# Reading a nanobody interface with cyanophage Pam3 gp18

The target, cyanophage baseplate Pam3 plug gp18 domain-containing protein: MQQTEQFGYIDIDKALIPYRFDITLAGEVFFFDVRYAEPTGIITVDLYDADEDPIVFGEPLIYGQPLFDDVVDERLPLNQLVPFDPSGKSSRVTFDNLGDTVFLFDVSEPIIEDEGSGAL

The starting nanobody (VHH): QVQLVESGGGLVQAGGSLRLSCTASGRTSSLLYVAWFRQAPGKERDRVSAIILRIGHTWYHDSVKGRFTISRDNAKNTVYLQMNSLKPEDTAVYYCAAMTELGEQGEENYDYWGQGTQVTVSS

A model of the two together, with the target as the first chain:
């Protein structure tokens, strides 16, 4: 399957699970620990800040649900991260479809360091 | 409270081109995802292309890939569907539809719909 657009999602390499990677989101560094619970079929993410201090443990990748949506913590990324399949063939996140039809999209607008937007 | 209005439909010979427009008004900042559907007489409504508005990520049904191009103009709150190399089987009423939340792609999950615009491709 070929992607028609390459930006706007976080590339999780399921062959490496369980693993940790770092990523810059809206100018801040975060660490993600990705794990897979084979008996349940659930992929989870643990989130850490730039100092590798934990923020969230065991956040499941649920189709169509923004990550960390029900977590209250000022250290959370401002980004809206959503597992989603643009083709419409999938309605669940599975080990088999992650990185094939389902991707973890960052659906936030890019944050510009420009003073005109009211961001400081 | 979003309104979607399609335009650009019409009659065209096979091999020709048309550009459809879908202009949104109202609380357009709530929209995340826009799709084009089409419905031929006696057929189910099918999704042919879509775009994640904020990041520009596109999707195409295999039957139109390489011939149709979806794009956006944020300044005009408009999504376009450029249809090239049109075939008689592309004849349908084309609808734009929008979601405020990403999710399953059934028709019932799209929050707003336009009125539709007829595209007729003669052989």
């Amino acid at each position: 399957m070929q992607q028609t657009e390459q930006f706007g999602y976080i590339d999780i390499d399921k062959a490496l699970i369980p693993y940790r990677f770092d990523i810059t989101l809206a100018g801040e560094v975060f660490f993600f620990d990705v794990r897979y619970a084979e008996p349940t079929g659930i992929i989870t993410v643990d989130l850490y800040d730039a100092d590798e201090d934990p923020i969230v443990f065991g956040e499941p990748l649920i189709y169509g649900q923004p990550l960390f949506d029900d977590v209250v913590d000022e250290r959370l990324p401002l980004n809206q991260l959503v597992p989603f399949d643009p083709s419409g063939k999938s309605s669940r996140v599975t080990f088999d479809n992650l990185g094939d039809t389902v991707f973890l999209f960052d659906v936030s607008e890019p944050i510009i360091e420009d003073e005109g937007s009211g961001a400081l | 409270q979003v309104q979607l209005v399609e335009s650009g439909g019409g009659l065209v010979q096979a091999g020709g081109s048309l550009r459809l427009s879908c202009t949104a008004s109202g609380r357009t900042s709530s929209l995340l995802y826009v799709a084009w559907f089409r419905q031929a007489p006696g057929k189910e409504r099918d999704r042919v292309s879509a775009i994640i508005l904020r990041i520009g990520h596109t999707w195409y049904h295999d039957s139109v890939k390489g011939r149709f191009t979806i794009s956006r103009d944020n300044a005009k709150n408009t999504v376009y569907l450029q249809m090239n190399s049109l075939k008689p089987e592309d004849t349908a009423v084309y609808y734009c539809a929008a979601m405020t939340e990403l999710g399953e792609q059934g028709e019932e999950n799209y929050d707003y719909w336009g009125q539709g615009t007829q595209v007729t491709v003669s052989s």

The site combines strand residues of the target, including Val82, Phe84 and Phe105, with loop residues such as Gly8, Pro86, Ser87 and Glu109. Numbering runs sequentially along each chain, without an antibody scheme.

All structures and outcomes here are computed, and none is confirmed by experiment. Each mutant is built on, and compared with, the best design so far, called the baseline.

## 1. G103I

Problem: Is G103I, in CDR3, predicted to enhance affinity, reduce it or be neutral?

Solution: Neutral, so the baseline stays. The binder's Gly103 only grazes target Tyr63 and Phe84. Isoleucine also brushes target Gly64 and the pose shifts, but the added bulk finds no firm packing.

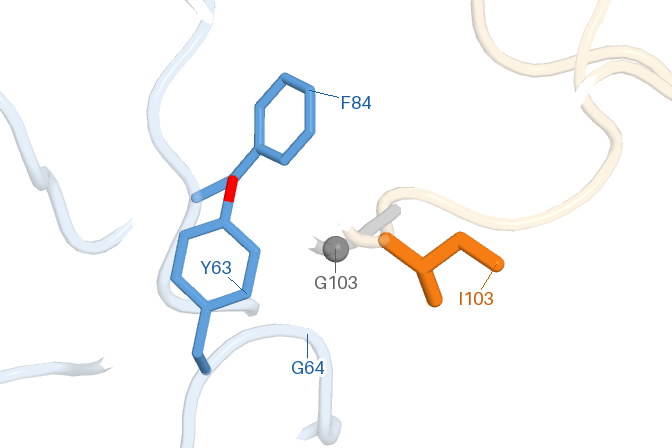
G103I, with the old residue in gray, the new in orange, and target Tyr63, Gly64 and Phe84 in blue. Each close-up shows one of several predicted models, with close polar atoms joined by dashes; a bond that most other predictions lack is treated as absent in the text.

## 2. W59S

Problem: True or false: W59S, in CDR2, is predicted to favor binding.

Solution: False; it is predicted to disfavor binding and is dropped. Tryptophan lies against target Pro86 and Ser87. Serine touches only Pro86, hydrogen-bonding to its backbone, while binder Gln105 gains a bond to the target's Asp85 backbone. These bonds apparently cannot replace the broad ring.

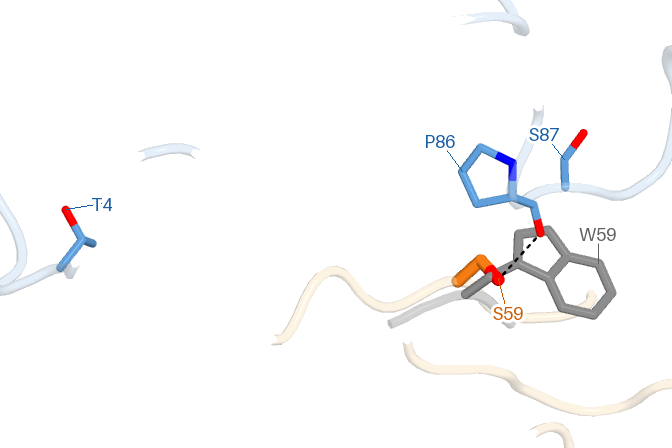
W59S beside target Pro86 and Ser87.

## 3. H57Y

Problem: Would H57Y, in CDR2, hurt how this binder sticks?

Solution: No, it is predicted to help, and this mutant becomes the baseline. Histidine rests on target Phe105, whereas tyrosine reaches both Phe105 and Pro86. The larger, less polar ring plausibly covers this hydrophobic surface better. Binder Gln105 also gains the bond to the target's Asp85 backbone.

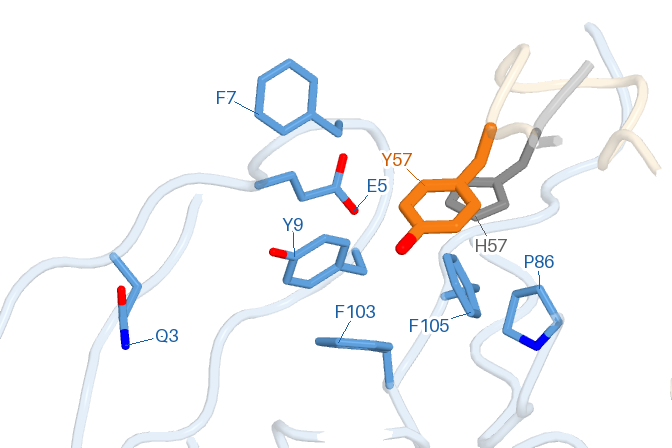
H57Y among target residues including Tyr9, Pro86 and Phe105.

## 4. G26F

Problem: What happens to binding when CDR1 carries G26F?

Solution: Predicted binding stays about level, and the change is not kept. Glycine has no lasting contact, while phenylalanine meets target Leu120. That residue ends the chain and may be too mobile to offer much grip.

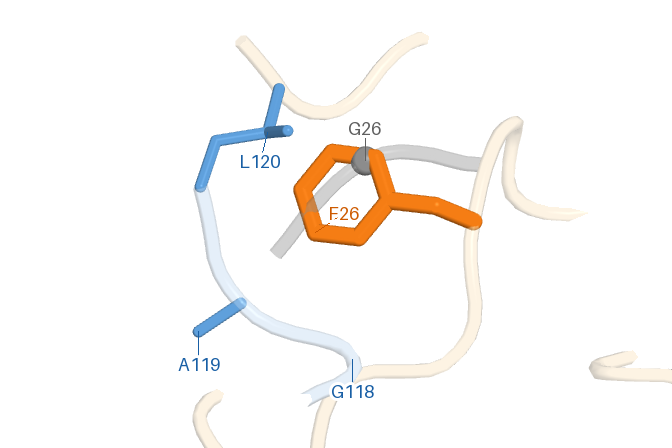
G26F near target Ala119 and Leu120, with the old binder laid onto the new pose.

## 5. R54I

Problem: What would you expect from R54I, in CDR2?

Solution: Expect weaker binding, so arginine stays. It hydrogen-bonds to the backbone of target Val107 and Ser108 and lies along Ser108 and Glu109. Isoleucine touches the whole stretch from Val107 to Pro110 but loses those bonds, suggesting that this loop prefers a polar partner.

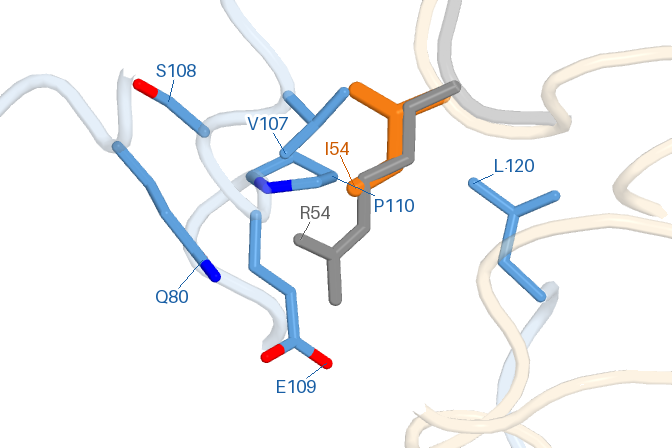
R54I beside target Val107, Ser108, Glu109 and Pro110.

## 6. R54L

Problem: Is R54L, at the same CDR2 position, predicted to enhance affinity, reduce it or be neutral?

Solution: It reduces predicted affinity and is set aside. Leucine trades arginine's contacts for packing against target Pro110 alone. Like isoleucine, it has neither side-chain hydrogen-bond donors nor a positive charge to complement target Glu109, which may explain both results.

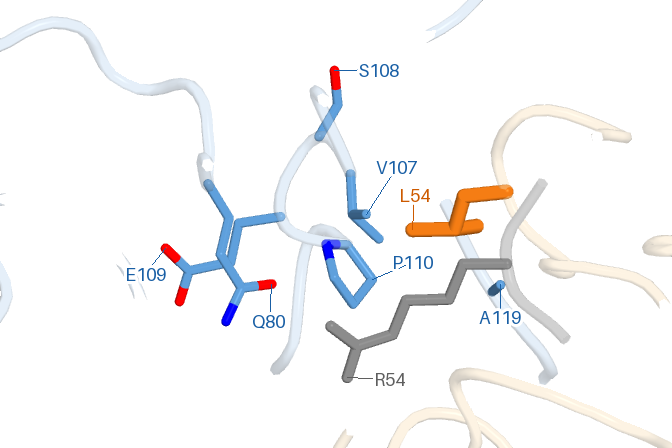
R54L beside target Val107, Ser108, Glu109 and Pro110.

## 7. Y33D

Problem: True or false: Y33D, in CDR1, is predicted to favor binding.

Solution: False; predicted binding is far weaker, and the baseline stands. Tyrosine sits against target Phe84 and Pro86 and hydrogen-bonds to the Pro86 backbone. With aspartate the binder adopts a different pose, and this residue merely skims target Tyr63. A short, charged side chain probably suits the nonpolar patch poorly.

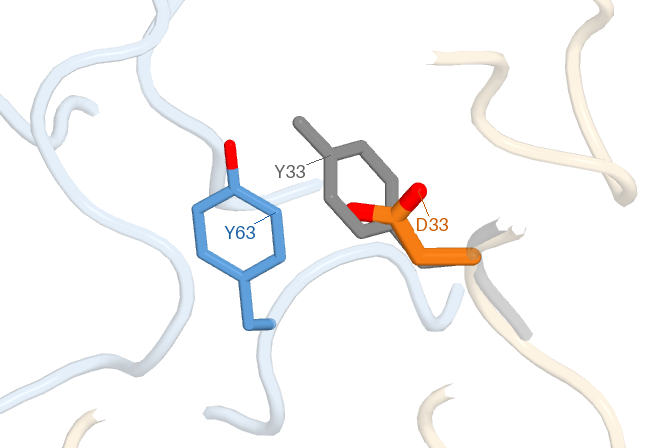
Y33D near target Tyr63, with the old binder laid onto the new pose.

## 8. Y33H

Problem: Would Y33H, at the same CDR1 position, hurt binding?

Solution: Yes, it is predicted to hurt badly and is dropped. Histidine leaves target Phe84 and Pro86, only brushing Tyr63 and Ser91. As the pose shifts, binder Tyr57 picks up target Gln3, but binder Arg54, Leu102 and Gly103 lose contacts with target Val107, Val82 and Tyr63, respectively. A small, polar ring seems insufficient here.

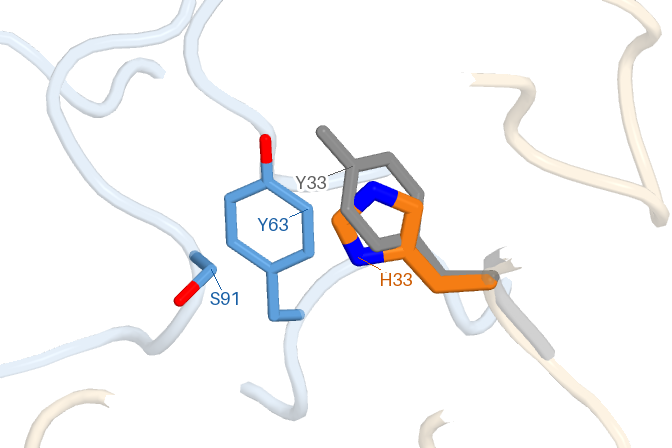
Y33H near target Tyr63 and Ser91, with the old binder laid onto the new pose.

## 9. I52V

Problem: What happens to binding when CDR2 carries I52V?

Solution: Predicted binding deteriorates sharply, so isoleucine stays. It nestles against target Phe84 and Phe105, while valine, one carbon smaller, hardly reaches Phe84, Pro86 and Val107. Binder Ile55 gains contact with target Phe7, but this apparently cannot offset the looser fit.

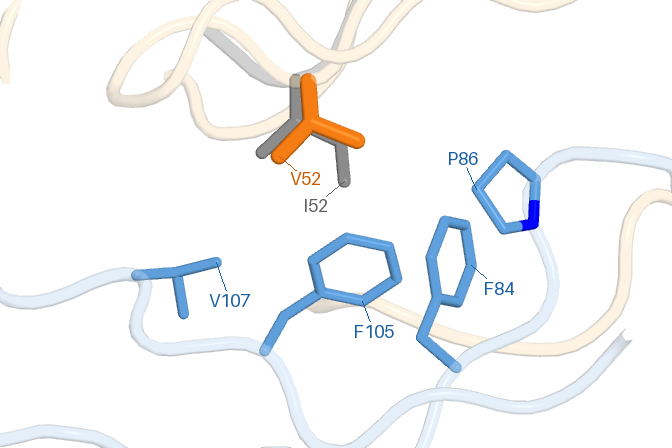
I52V among target Phe84, Pro86, Phe105 and Val107.

## 10. L32F

Problem: What would you expect from L32F, in CDR1?

Solution: Expect weaker binding, leaving the baseline in place. Leucine and phenylalanine both make only glancing contact with target Gln80 and Val107, so the contacts do not explain the loss.

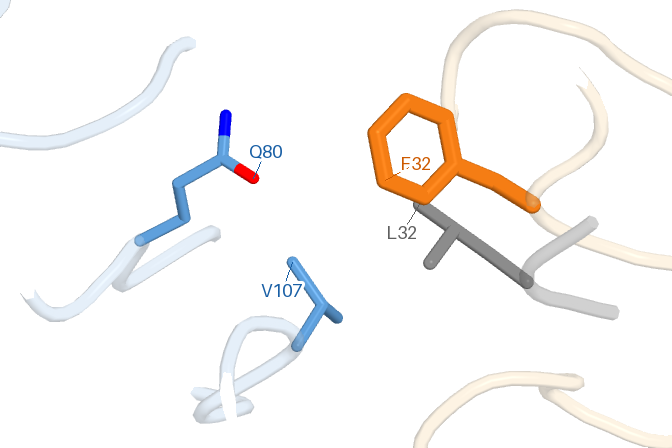
L32F near target Gln80 and Val107.

## 11. T28A

Problem: Is T28A, in CDR1, predicted to enhance affinity, reduce it or be neutral?

Solution: Neutral, and it is not carried forward. Neither threonine nor alanine touches the target consistently, so trimming this side chain probably removes nothing the interface uses.

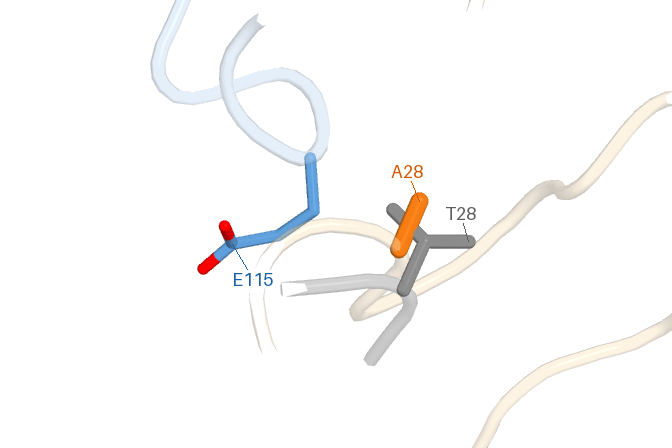
T28A with target Glu115.

## 12. L102Y

Problem: True or false: L102Y, in CDR3, is predicted to favor binding.

Solution: False; predicted binding falls steeply, and leucine stays. Both side chains meet target Val82, Phe84 and Val107, though binder Gln105 loses its bond to the target's Asp85 backbone. The contacts say little about so large a drop; perhaps the rigid ring and hydroxyl fit this hydrophobic spot poorly.

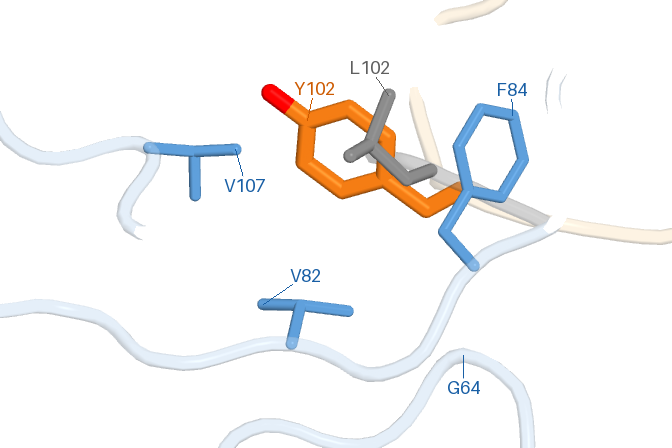
L102Y against target Val82, Phe84 and Val107.

## 13. I55Y

Problem: Would I55Y, in CDR2, hurt binding?

Solution: Yes, it is predicted to hurt greatly and is discarded. Isoleucine fits against target Gly8 and Phe105. The mutant cannot be placed reliably on the target, so crowding by the larger ring is only a guess.

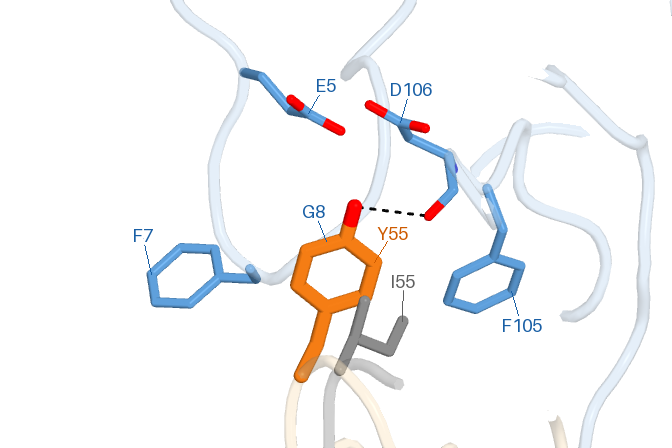
I55Y near target Phe7, Gly8 and Phe105.

## 14. L32Y

Problem: What happens to binding when CDR1 carries L32Y?

Solution: Predicted binding deteriorates severely, and the baseline holds. Leucine only skims target Gln80 and Val107, and with tyrosine the binding pose is uncertain. Since phenylalanine also fares worse, an aromatic ring here may disturb the binder's own loop.

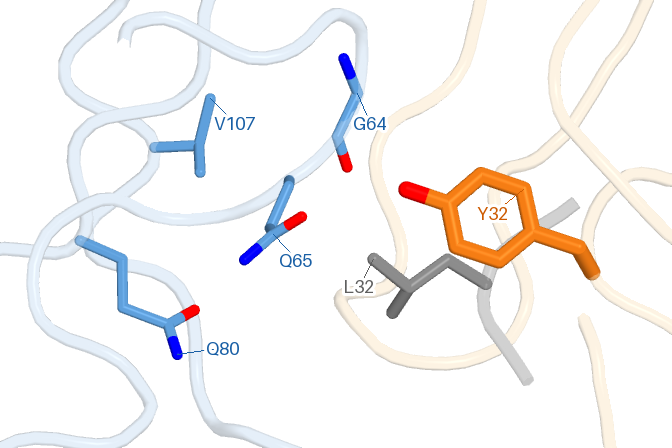
L32Y near target Gly64, Gln65, Gln80 and Val107.

## 15. Y33F

Problem: What would you expect from Y33F, in CDR1?

Solution: Expect stronger binding; this mutant becomes the baseline. Phenylalanine keeps the packing on target Phe84 and Pro86 but gives up the hydrogen bond to the Pro86 backbone. Binder Gln105 also loses its bond to target Asp85. Alongside aspartate and histidine, this suggests that a large nonpolar ring is what counts, and that the hydroxyl's bond may not repay the cost of shedding water.

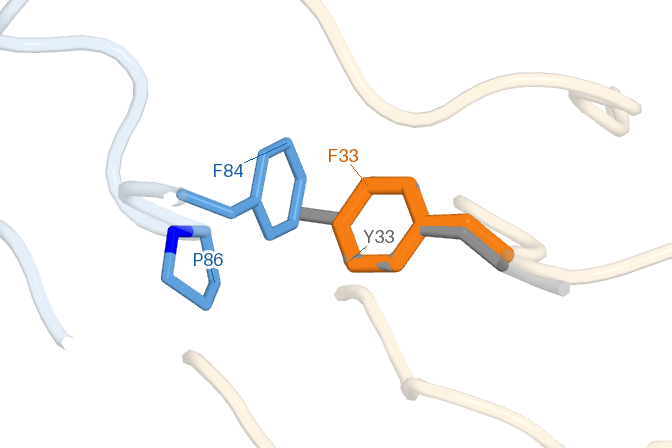
Y33F against target Phe84 and Pro86.

## 16. L102G

Problem: Is L102G, in CDR3, predicted to enhance affinity, reduce it or be neutral?

Solution: It greatly reduces predicted affinity and is dropped. Leucine covers target Val82 and Phe84, whereas glycine holds no contact and the binder sits differently. With tyrosine also faring poorly, the position appears to need a medium-sized aliphatic side chain.

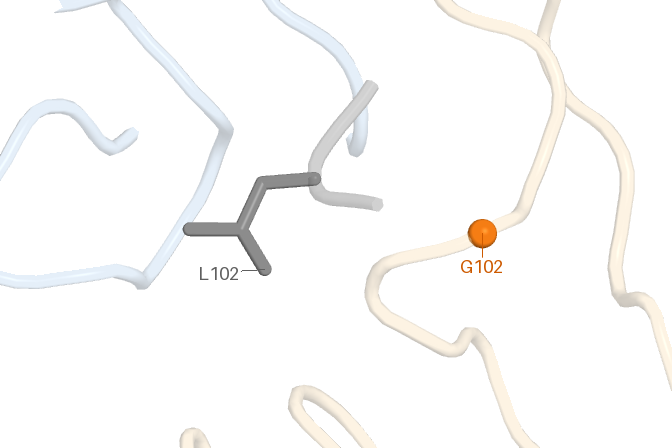
L102G, with the old binder laid onto the new pose and no target residue close enough to draw.

## What this target wants

The best design carries H57Y and Y33F. It is predicted to bind far better than the start, with a confidently modelled interface.

Its sequence: QVQLVESGGGLVQAGGSLRLSCTASGRTSSLLFVAWFRQAPGKERDRVSAIILRIGYTWYHDSVKGRFTISRDNAKNTVYLQMNSLKPEDTAVYYCAAMTELGEQGEENYDYWGQGTQVTVSS

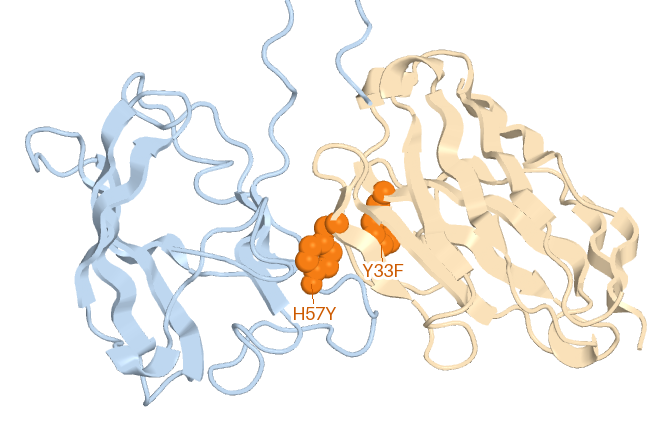
The final complex, with the target in pale blue, the binder in pale orange and the changed side chains as orange spheres.

The predictions favor close hydrophobic packing over the target's Val82, Phe84, Pro86 and Phe105. On the binder, that means aromatic rings in Phe33, Tyr57 and Trp59, and well-fitted aliphatic side chains in Ile52, Ile55 and Leu102.

They also favor keeping binder Arg54, which in the final model hydrogen-bonds to target Gln80 and the Val107 backbone and forms a salt bridge with Glu109. The binder's framework Arg47 bonds to the backbone of target Pro86 and Ser87, though no mutant tests its value.

The predictions argue against shrinking binder positions 52, 59 or 102, placing aromatic rings at 32, 55 or 102, putting small polar residues at 33, or making 54 hydrophobic. The changes tried at 26, 28 and 103 make little difference. At this site, the fit of the nonpolar side chains appears to matter more than adding hydrogen bonds.